The target was an Rrf2 family transcriptional regulator from Bacillota.

Target sequence: MISTKGRYSIRILLDLAEHRNGGYIPMKEVAARQDISLKYIEKLMPALKAAGFIESVHGIGGGYRLAREPETYTLWDILLRSEGDLAPVSCLKDGAGACARAADCRTLPVWEGYYRVTREYFSGVTLADLMSLPQGDNYVI

Starting nanobody, numbered sequentially rather than by an antibody scheme: QLQLVESGGGLVQAGGSMRLSCAASRNIARQYIGWHRQAPGKQRELVAKIIGDFIDYADSVKGRFTISRDNTKNTVYLQMNSLKVEDTAVYYCAASKPLLGLEYWGQGTQVTVSS

This is the structural model for those sequences.
């Protein structure tokens, strides 16, 4: 399931991608641009760092930056690492035992199809793709 | 603009094997990539696709065909084993970014399977 954690992780990484300058970006700048509390960003960053998505430097003049090129980050990988699990039902989590307990589950093929389509979709969308889209607040016709 | 060039097609005996290559003009590791085919008088159909680490096949080729990629060469492969006369078609490599409305096609390579 995709929550605020996953959505905000994408926004944070996209912000770092759009403002890349060769240096480290202070977390407060990301917070201000994205209108996300600094405390909440601090809560998300450990998982993003553990996943190898960002690098950090502590202290004055420190901050964060993307660890690699924006075209190498898929939304699937970002969401999976920030949410931990994206299976729509417990039967699709790692573990054959869950499927065995639902031996005559008539809806399981529906969830398998949903999960497959969702994984395929997000695996083909990158941060670089998002950088190519128009800004969301521009509705000039 | 992404350019795709297929190669490796030709004439092969039924039961034989053939490997198709699709060379891309730039990195394709995170794109929707597929092999399609169009037999004479039929509509173009998806044969195999690779999306990130995800691989899927049409039922008619499962167990016989294998899609793979080499990101250092920007190349996608279709290994075709146990070929049947019904596999005779022009094979196309395609790449897309549906979110951006972008779709790229190669010119195709002919595969002819003789009995």
């Amino acid at each position: 399931m995709i929550s605020t954690k996953g959505r905000y992780s994408i926004r944070i990484l996209l912000d770092l991608a759009e403002h890349r300058n060769g240096g480290y970006i202070p977390m407060k700048e990301v917070a201000a641009r994205q209108d996300i509390s600094l405390k909440y960003i601090e809560k998300l960053m450990p998982a993003l760092k553990a996943a190898g998505f960002i690098e950090s430097v502590h202290g004055i003049g420190g901050g964060y930056r993307l660890a690699r090129e924006p075209e190498t980050y898929t939304l699937w990988d970002i969401l999976l690492r920030s949410e931990g699990d994206l299976a729509p039902v417990s039967c699709l989590k790692d573990g054959a035992g869950a499927c065995a307990r639902a031996a005559d589950c008539r809806t399981l093929p529906v969830w398998e199809g949903y999960y497959r389509v969702t994984r395929e979709y997000f695996s083909g969308v990158t941060l670089a793709d998002l950088m190519s889209l128009p800004q969301g607040d521009n509705y000039v016709i | 603009q992404l350019q795709l060039v297929e190669s490796g097609g030709g004439l092969v005996q039924a039961g034989g094997s053939m490997r198709l290559s699709c060379a891309a003009s730039r990195n394709i590791a995170r794109q929707y990539i597929g092999w399609h085919r169009q037999a004479p008088g039929k509509q173009r159909e998806l044969v195999a696709k690779i999306i990130g680490d995800f691989i899927d096949y049409a039922d008619s080729v499962k167990g016989r065909f294998t899609i793979s990629r080499d990101n250092t060469k920007n190349t996608v492969y279709l290994q075709m084993n146990s070929l049947k006369v019904e596999d005779t078609a022009v094979y196309y490599c395609a790449a897309s970014k549906p979110l951006l409305g972008l779709e790229y096609w190669g010119q195709g390579t002919q595969v002819t399977v003789s009995s």

All structures and outcomes here were computed rather than measured, so every effect on binding should be read as a prediction.

The first mutant, Lys97Asn, replaced a CDR3 lysine that lay against the target's Asp129 and formed a salt bridge with it. Computed binding went down sharply from that of the starting design, which remained the incumbent. No reliable bound arrangement emerged, but asparagine, being short and neutral, could not have supplied that ion pair.

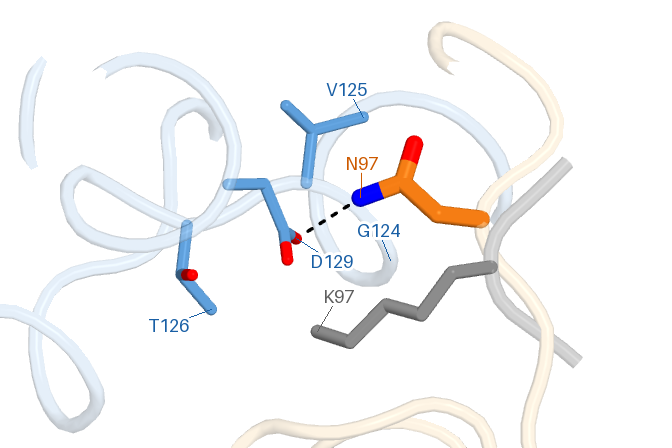
Lys97Asn, with the old side chain in gray, the new one in orange, and target residues Gly124, Val125, Thr126 and Asp129 in blue. Throughout, dashed lines are the polar contacts of just the one model drawn; some don't hold up in repeat predictions, and the text doesn't count them.

Asp56Glu/Leu100Asp lengthened a CDR2 acid that paired with the target's Arg116 near Glu120, and replaced a CDR3 leucine resting on the target's Asp129, Ser132 and Leu133. The pair was predicted to destabilize the complex severely. The new contacts were uncertain. A carboxylate beside Asp129 and Leu133 would plausibly trade nonpolar packing for repulsion, although either swap could have contributed.

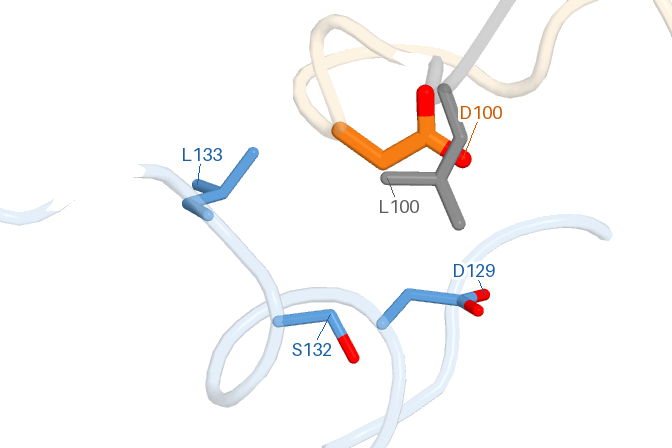
Leu100Asp beside target residues Asp129, Ser132 and Leu133.

In Arg30Tyr/Phe54Val, the outgoing CDR1 arginine had touched the target's Thr72, Thr74 and Thr126, and the CDR2 phenylalanine its Arg116 and Glu120. This mutant was expected to enhance affinity and became the incumbent. Tyr30 kept the threonine contacts and added Glu71, while Val54 kept its neighbors and added Arg119. Elsewhere in the binder, Asp53 gained a salt bridge to Arg119, the Ile55 backbone a hydrogen bond to Arg116, and Lys97 one to the backbone of the target's Gly124. The ring may have suited the threonine patch, or the smaller valine may have let CDR2 settle closer.

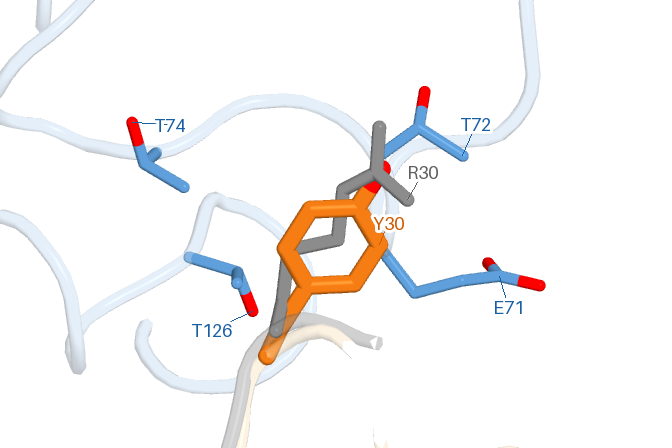
Arg30Tyr with target residues Glu71, Thr72, Thr74 and Thr126.

Val54Asp/Leu99Val altered the new valine, which met the target's Arg116, Arg119 and Glu120, and a CDR3 leucine that met its Val125 and Leu133. Computed binding fell steeply, and the nanobody could not be placed with confidence. Asp54 may have been repelled by Glu120 despite the nearby arginines, and Val99 may have been too short to reach its nonpolar partners.

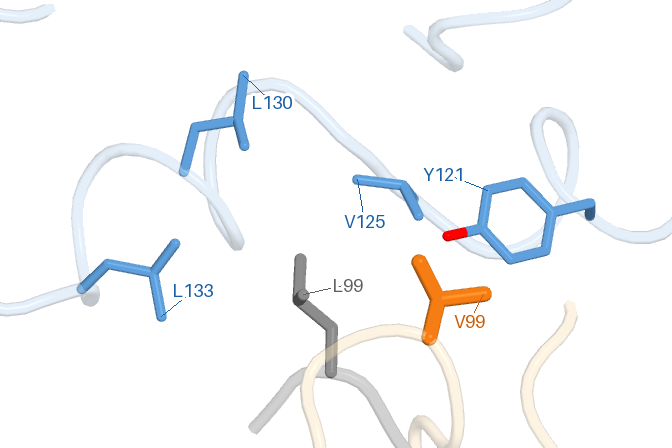
Leu99Val among target residues Tyr121, Val125, Leu130 and Leu133.

The single swap Asp53Ile exchanged the CDR2 partner of the target's Arg119 for a hydrocarbon side chain. It was expected to reduce affinity greatly. Although no dependable structure resulted, the simplest inference was that the salt bridge had helped hold CDR2 against the target's helix.

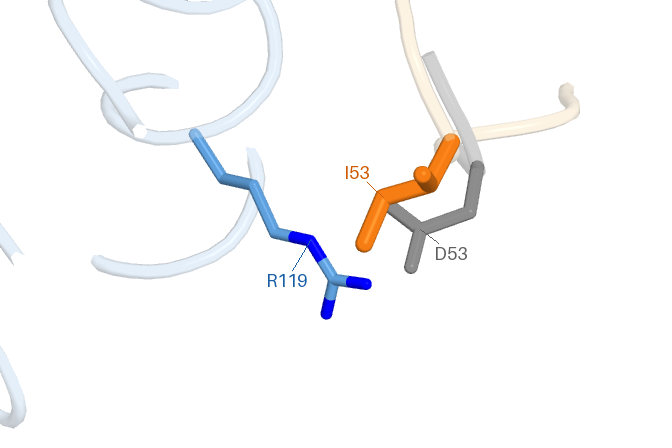
Asp53Ile, overlaid on the incumbent's pose, with the target's Arg119.

Ile33Met/Ile51Val combined a CDR1 position that had no persistent target contact with a CDR2 position lying against the target's Glu120, Ser123 and Gly124. Computed binding went up, and both swaps were carried forward. Met33 likewise made no lasting contact, Val51 retained only Glu120 and Ser123, and the binder's Tyr32 lost a hydrogen bond to the Glu120 backbone. These contacts did not explain the gain, which might have come from relieved crowding or better packing within the nanobody.

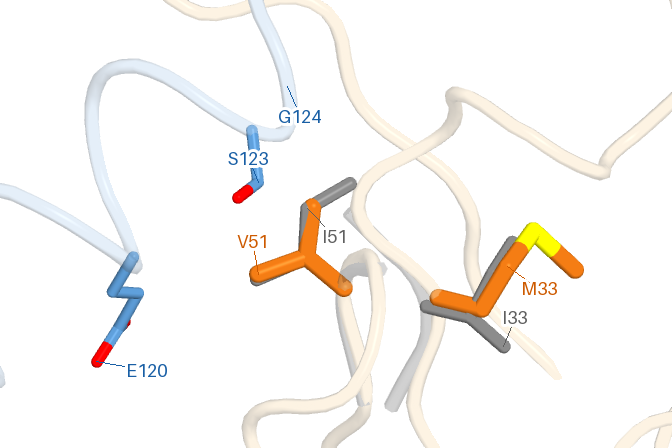
Ile33Met/Ile51Val with target residues Glu120, Ser123 and Gly124.

Gly52Val added a side chain where CDR2 had only grazed the target's Ser123. The swap was predicted to stabilize the complex, giving a new incumbent. Val52 now sat against Ser123, probably filling a small gap. The binder's Val54 also lost contact with the target's Arg116, and its Asp56 no longer lay near the target's Glu120, which may have eased repulsion.

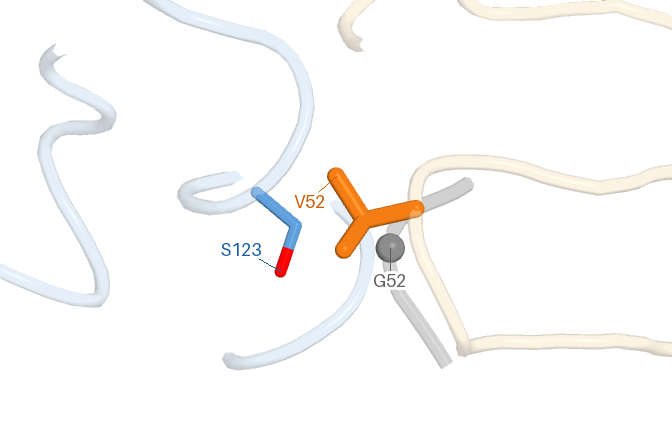
Gly52Val next to the target's Ser123.

Val51Ile/Leu99Trp restored isoleucine beside the target's Glu120 and Ser123 and enlarged the leucine that touched its Leu133. A large drop in computed binding followed, with no trustworthy bound geometry. Because earlier incumbents had accommodated Ile51, the bulky tryptophan was the likelier cause, though those designs had lacked the neighboring Val52.

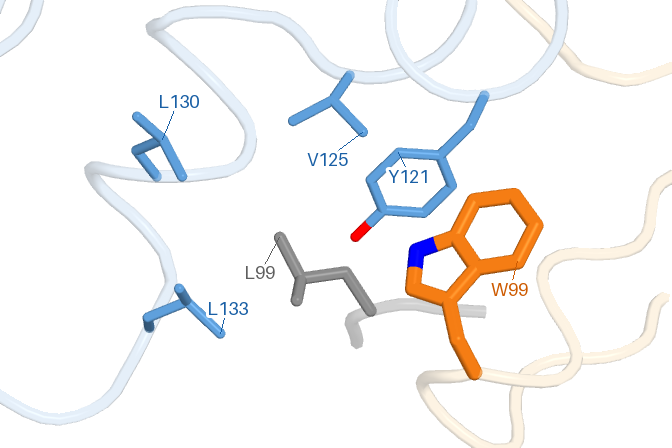
Leu99Trp, overlaid on the incumbent's pose, with target residues Tyr121, Val125, Leu130 and Leu133.

Val51Tyr put an aromatic ring in place of the valine that lay on the target's Glu120 and Ser123. It was predicted to destabilize the complex strongly. Its contacts could not be established, but a site so close to the target's helix probably lacked room for tyrosine.

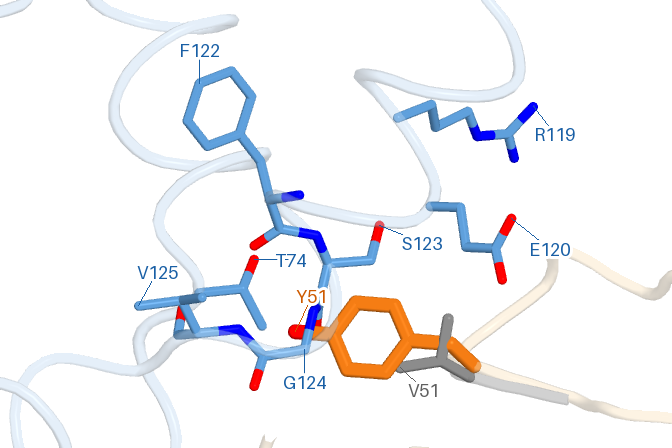
Val51Tyr, overlaid on the incumbent's pose, with target residues including Glu120, Ser123 and Gly124.

Val54Trp/Leu100Tyr enlarged two side chains, the first touching the target's Arg119 and Glu120 and the second its Asp129, Ser132 and Leu133. Expected affinity was much reduced. Trp54 added contact with the target's Arg116, and Tyr100 hydrogen-bonded to the Asp129 backbone but left Ser132. In the rest of the binder, Tyr32 gained contact with Glu120, Asp56 again approached that acid, and Lys97 lost its hydrogen bond to the target's Gly124. The rings may have made their contacts at the expense of the surrounding fit.

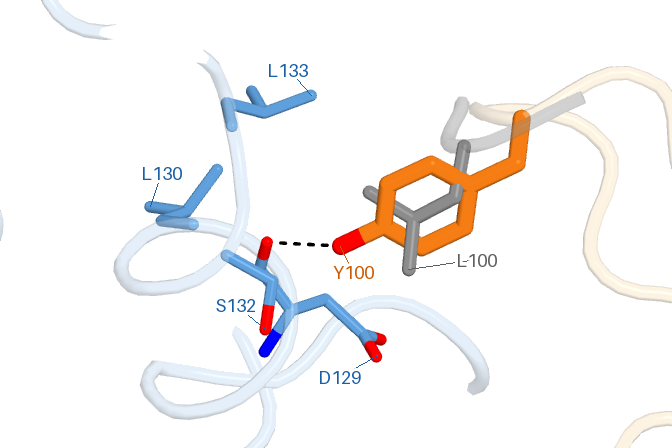
Leu100Tyr with target residues Asp129, Leu130, Ser132 and Leu133.

Tyr32Ala/Leu100Gly trimmed that same leucine and a CDR1 tyrosine, which lay on the target's Tyr121 and Gly124 and hydrogen-bonded to the Tyr121 backbone. Computed binding went far down, and no convincing complex was obtained. The loss of packing surface in both loops was a likely reason, though their shares could not be separated.

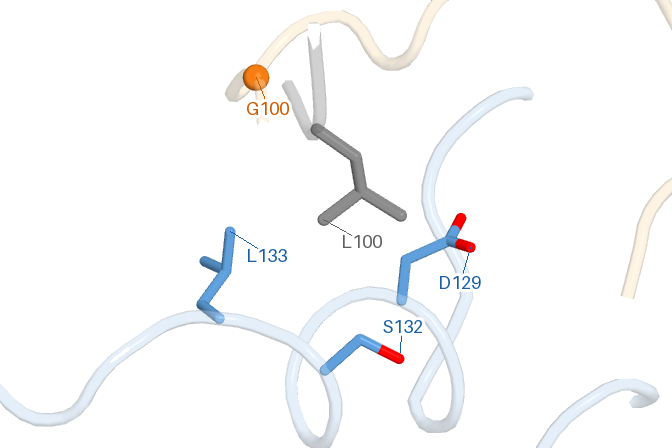
Leu100Gly beside target residues Asp129, Ser132 and Leu133.

Tyr32His/Gly101Lys placed a smaller ring at the site facing the target's Tyr121 and Gly124, and a lysine at a CDR3 position with no consistent target contact. The mutant was expected to reduce affinity. His32 touched the target's Glu120 and Gly124 but lost both the packing and the hydrogen bond with Tyr121, while Lys101 found no lasting partner. Histidine's shorter reach offered one explanation, and the loss of a flexible glycine another.

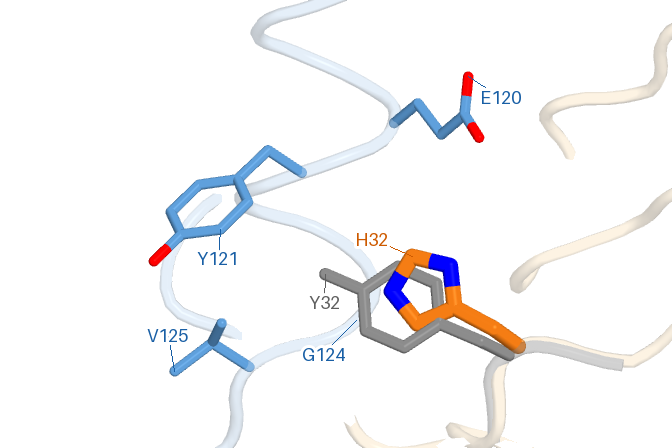
Tyr32His with target residues Glu120, Tyr121, Gly124 and Val125.

With Val52Tyr, which replaced the valine seated on the target's Ser123, computed binding went down. Despite its size, the tyrosine only brushed Ser123. This contact apparently depended on compact bulk near the backbone, which branched valine provided.

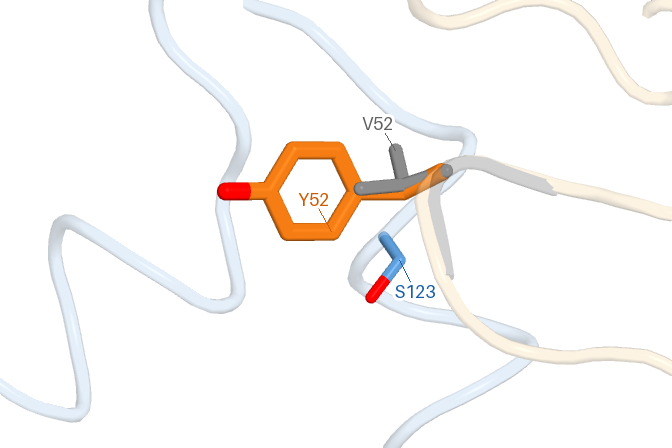
Val52Tyr next to the target's Ser123.

Leu99Phe/Leu100Phe changed both CDR3 leucines around the target's Leu133, the second of which also touched Asp129 and Ser132. The swaps were predicted to destabilize the complex greatly. Both rings still reached Leu133, and Phe100 kept Asp129 but lost Ser132, while the binder's Tyr32 gained packing and a hydrogen bond to the backbone of the target's Glu120. The contacts scarcely accounted for so large an effect, but flat rings may have fitted less well than branched chains.

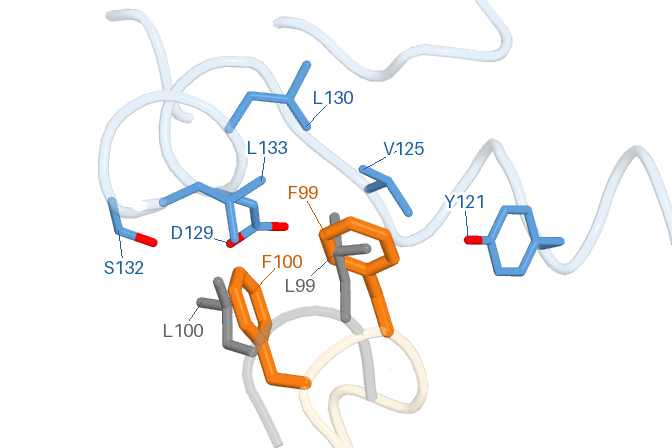
Leu99Phe/Leu100Phe with target residues including Val125, Asp129, Ser132 and Leu133.

Gln31Phe/Val52Gly replaced a CDR1 glutamine that had no regular partner and removed the valine side chain from the target's Ser123. Computed binding dropped steeply. Phe31 merely skimmed the target's Asp129, Gly52 held no stable contact, and the binder's Leu100 lost the target's Ser132. The result agreed with the earlier benefit of Val52, although Phe31 may have added to the loss.

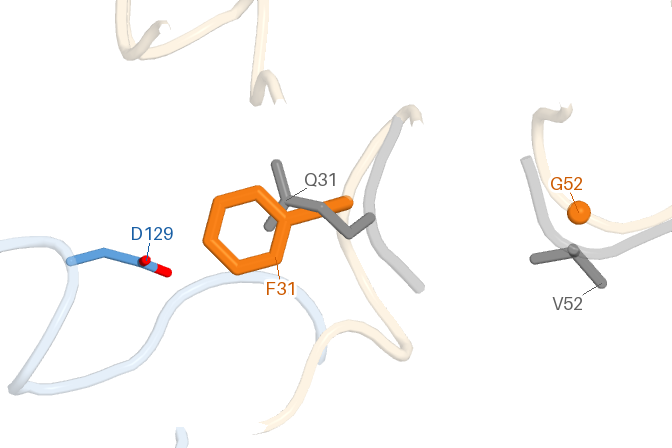
Gln31Phe/Val52Gly, with the incumbent overlaid on the mutant's pose, near the target's Asp129.

Tyr30Arg/Ile55Val returned arginine to the site touching the target's Glu71 and threonine patch, and shortened the CDR2 residue whose backbone bonded to the target's Arg116. Expected affinity was essentially unchanged, and the incumbent was kept. Arg30 lay on Thr72 and Thr74 and hydrogen-bonded to the Thr72 backbone. Val55 preserved the Arg116 bond, as suited a main-chain interaction. The binder's Lys97 lost its bond to the target's Gly124, and Leu100 its contact with Asp129, losses that the new hydrogen bond may have offset.

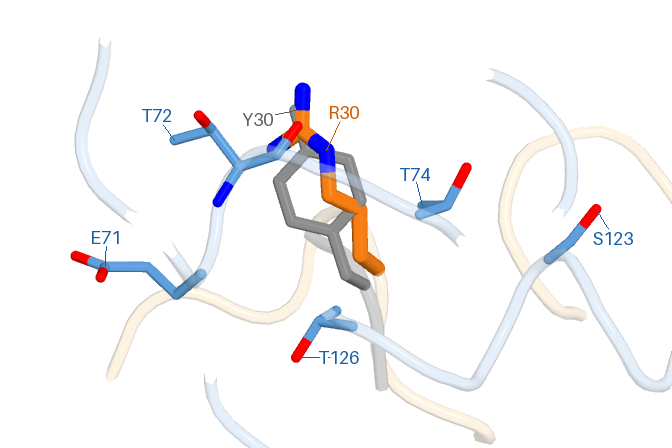
Tyr30Arg with target residues Glu71, Thr72, Thr74, Ser123 and Thr126.

Val54Phe/Asp56Glu enlarged the valine on the target's Arg119 and Glu120, along with an aspartate by then only in glancing contact with its Arg116. This combination was predicted to destabilize the complex. Phe54 exchanged Arg119 for Arg116, and Glu56 formed a salt bridge with Arg116 but came close to Glu120. Farther away, the binder's Tyr30 lost the target's Thr126, and Lys97 lost its hydrogen bond to Gly124 and its packing on Asp129. Added bulk in CDR2 may thus have disturbed the other loops.

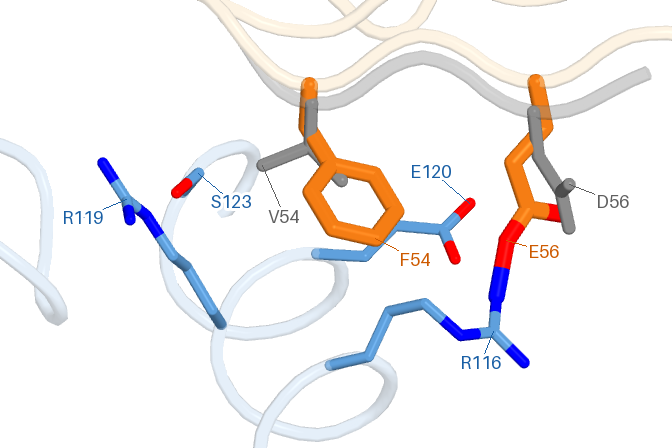
Val54Phe/Asp56Glu with target residues Arg116, Arg119, Glu120 and Ser123.

Tyr30Ser/Tyr32Lys replaced both CDR1 tyrosines, one on the target's Glu71 and threonines, the other on its Tyr121 and Gly124. It was expected to reduce affinity by a wide margin. Ser30 made only faint contacts, and Lys32 left its former partners for a salt bridge with the target's Glu120, while the binder's Leu99 gained the target's Val125. The new ion pair apparently could not make up for the lost packing and hydrogen bond.

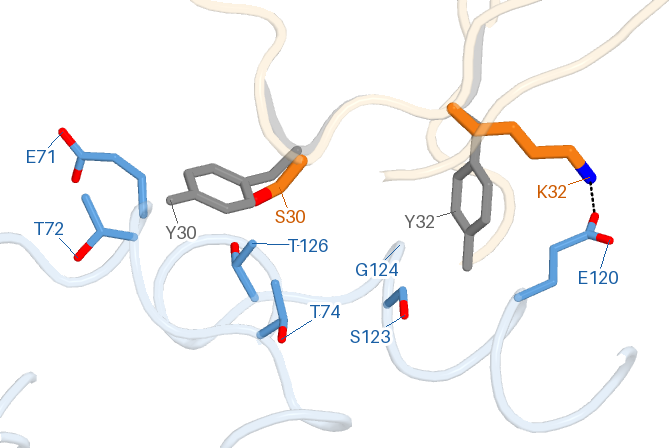
Tyr30Ser/Tyr32Lys with target residues including Thr72, Thr74, Glu120, Gly124 and Thr126.

The best design of the series carried Arg30Tyr/Ile33Met/Ile51Val/Gly52Val/Phe54Val. Its computed binding was far above that of the start, and its interface was modeled with moderate confidence.

Final sequence: QLQLVESGGGLVQAGGSMRLSCAASRNIAYQYMGWHRQAPGKQRELVAKIVVDVIDYADSVKGRFTISRDNTKNTVYLQMNSLKVEDTAVYYCAASKPLLGLEYWGQGTQVTVSS

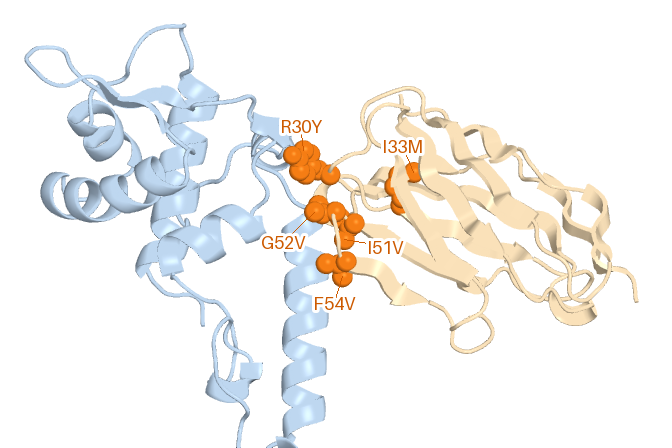
The whole final complex, with the target in pale blue, the binder in pale orange and the side chains that differ from the start as orange spheres.

Against this target, the predictions favored a binder with complementary charges at specific sites: Lys97 for the target's Asp129 and Asp53 for its Arg119, each supported by a single swap. The binder's Lys49 also paired with the target's Glu120 but was never varied. Along the target helix from Arg116 to Gly124, the preferred CDR2 had compact valines at 51, 52 and 54 and a backbone hydrogen bond from 55. In CDR1, tyrosine was favored at 32 against the target's Tyr121 and Gly124, while position 30 appeared to need a side chain large enough to cover the threonine patch, with tyrosine or perhaps arginine serving. In CDR3, leucines at 99 and 100 best suited the surface around the target's Leu133.

The predictions argued against removing the charges at 53 and 97 or placing tyrosine at 51 or 52. On the less direct evidence of paired swaps, they also disfavored aromatic rings at 54, 99 and 100, acids at 54 and 100, and shortening the CDR1 tyrosines or CDR3 leucines. An added hydrogen bond or salt bridge was not enough to raise computed binding when the surrounding fit suffered.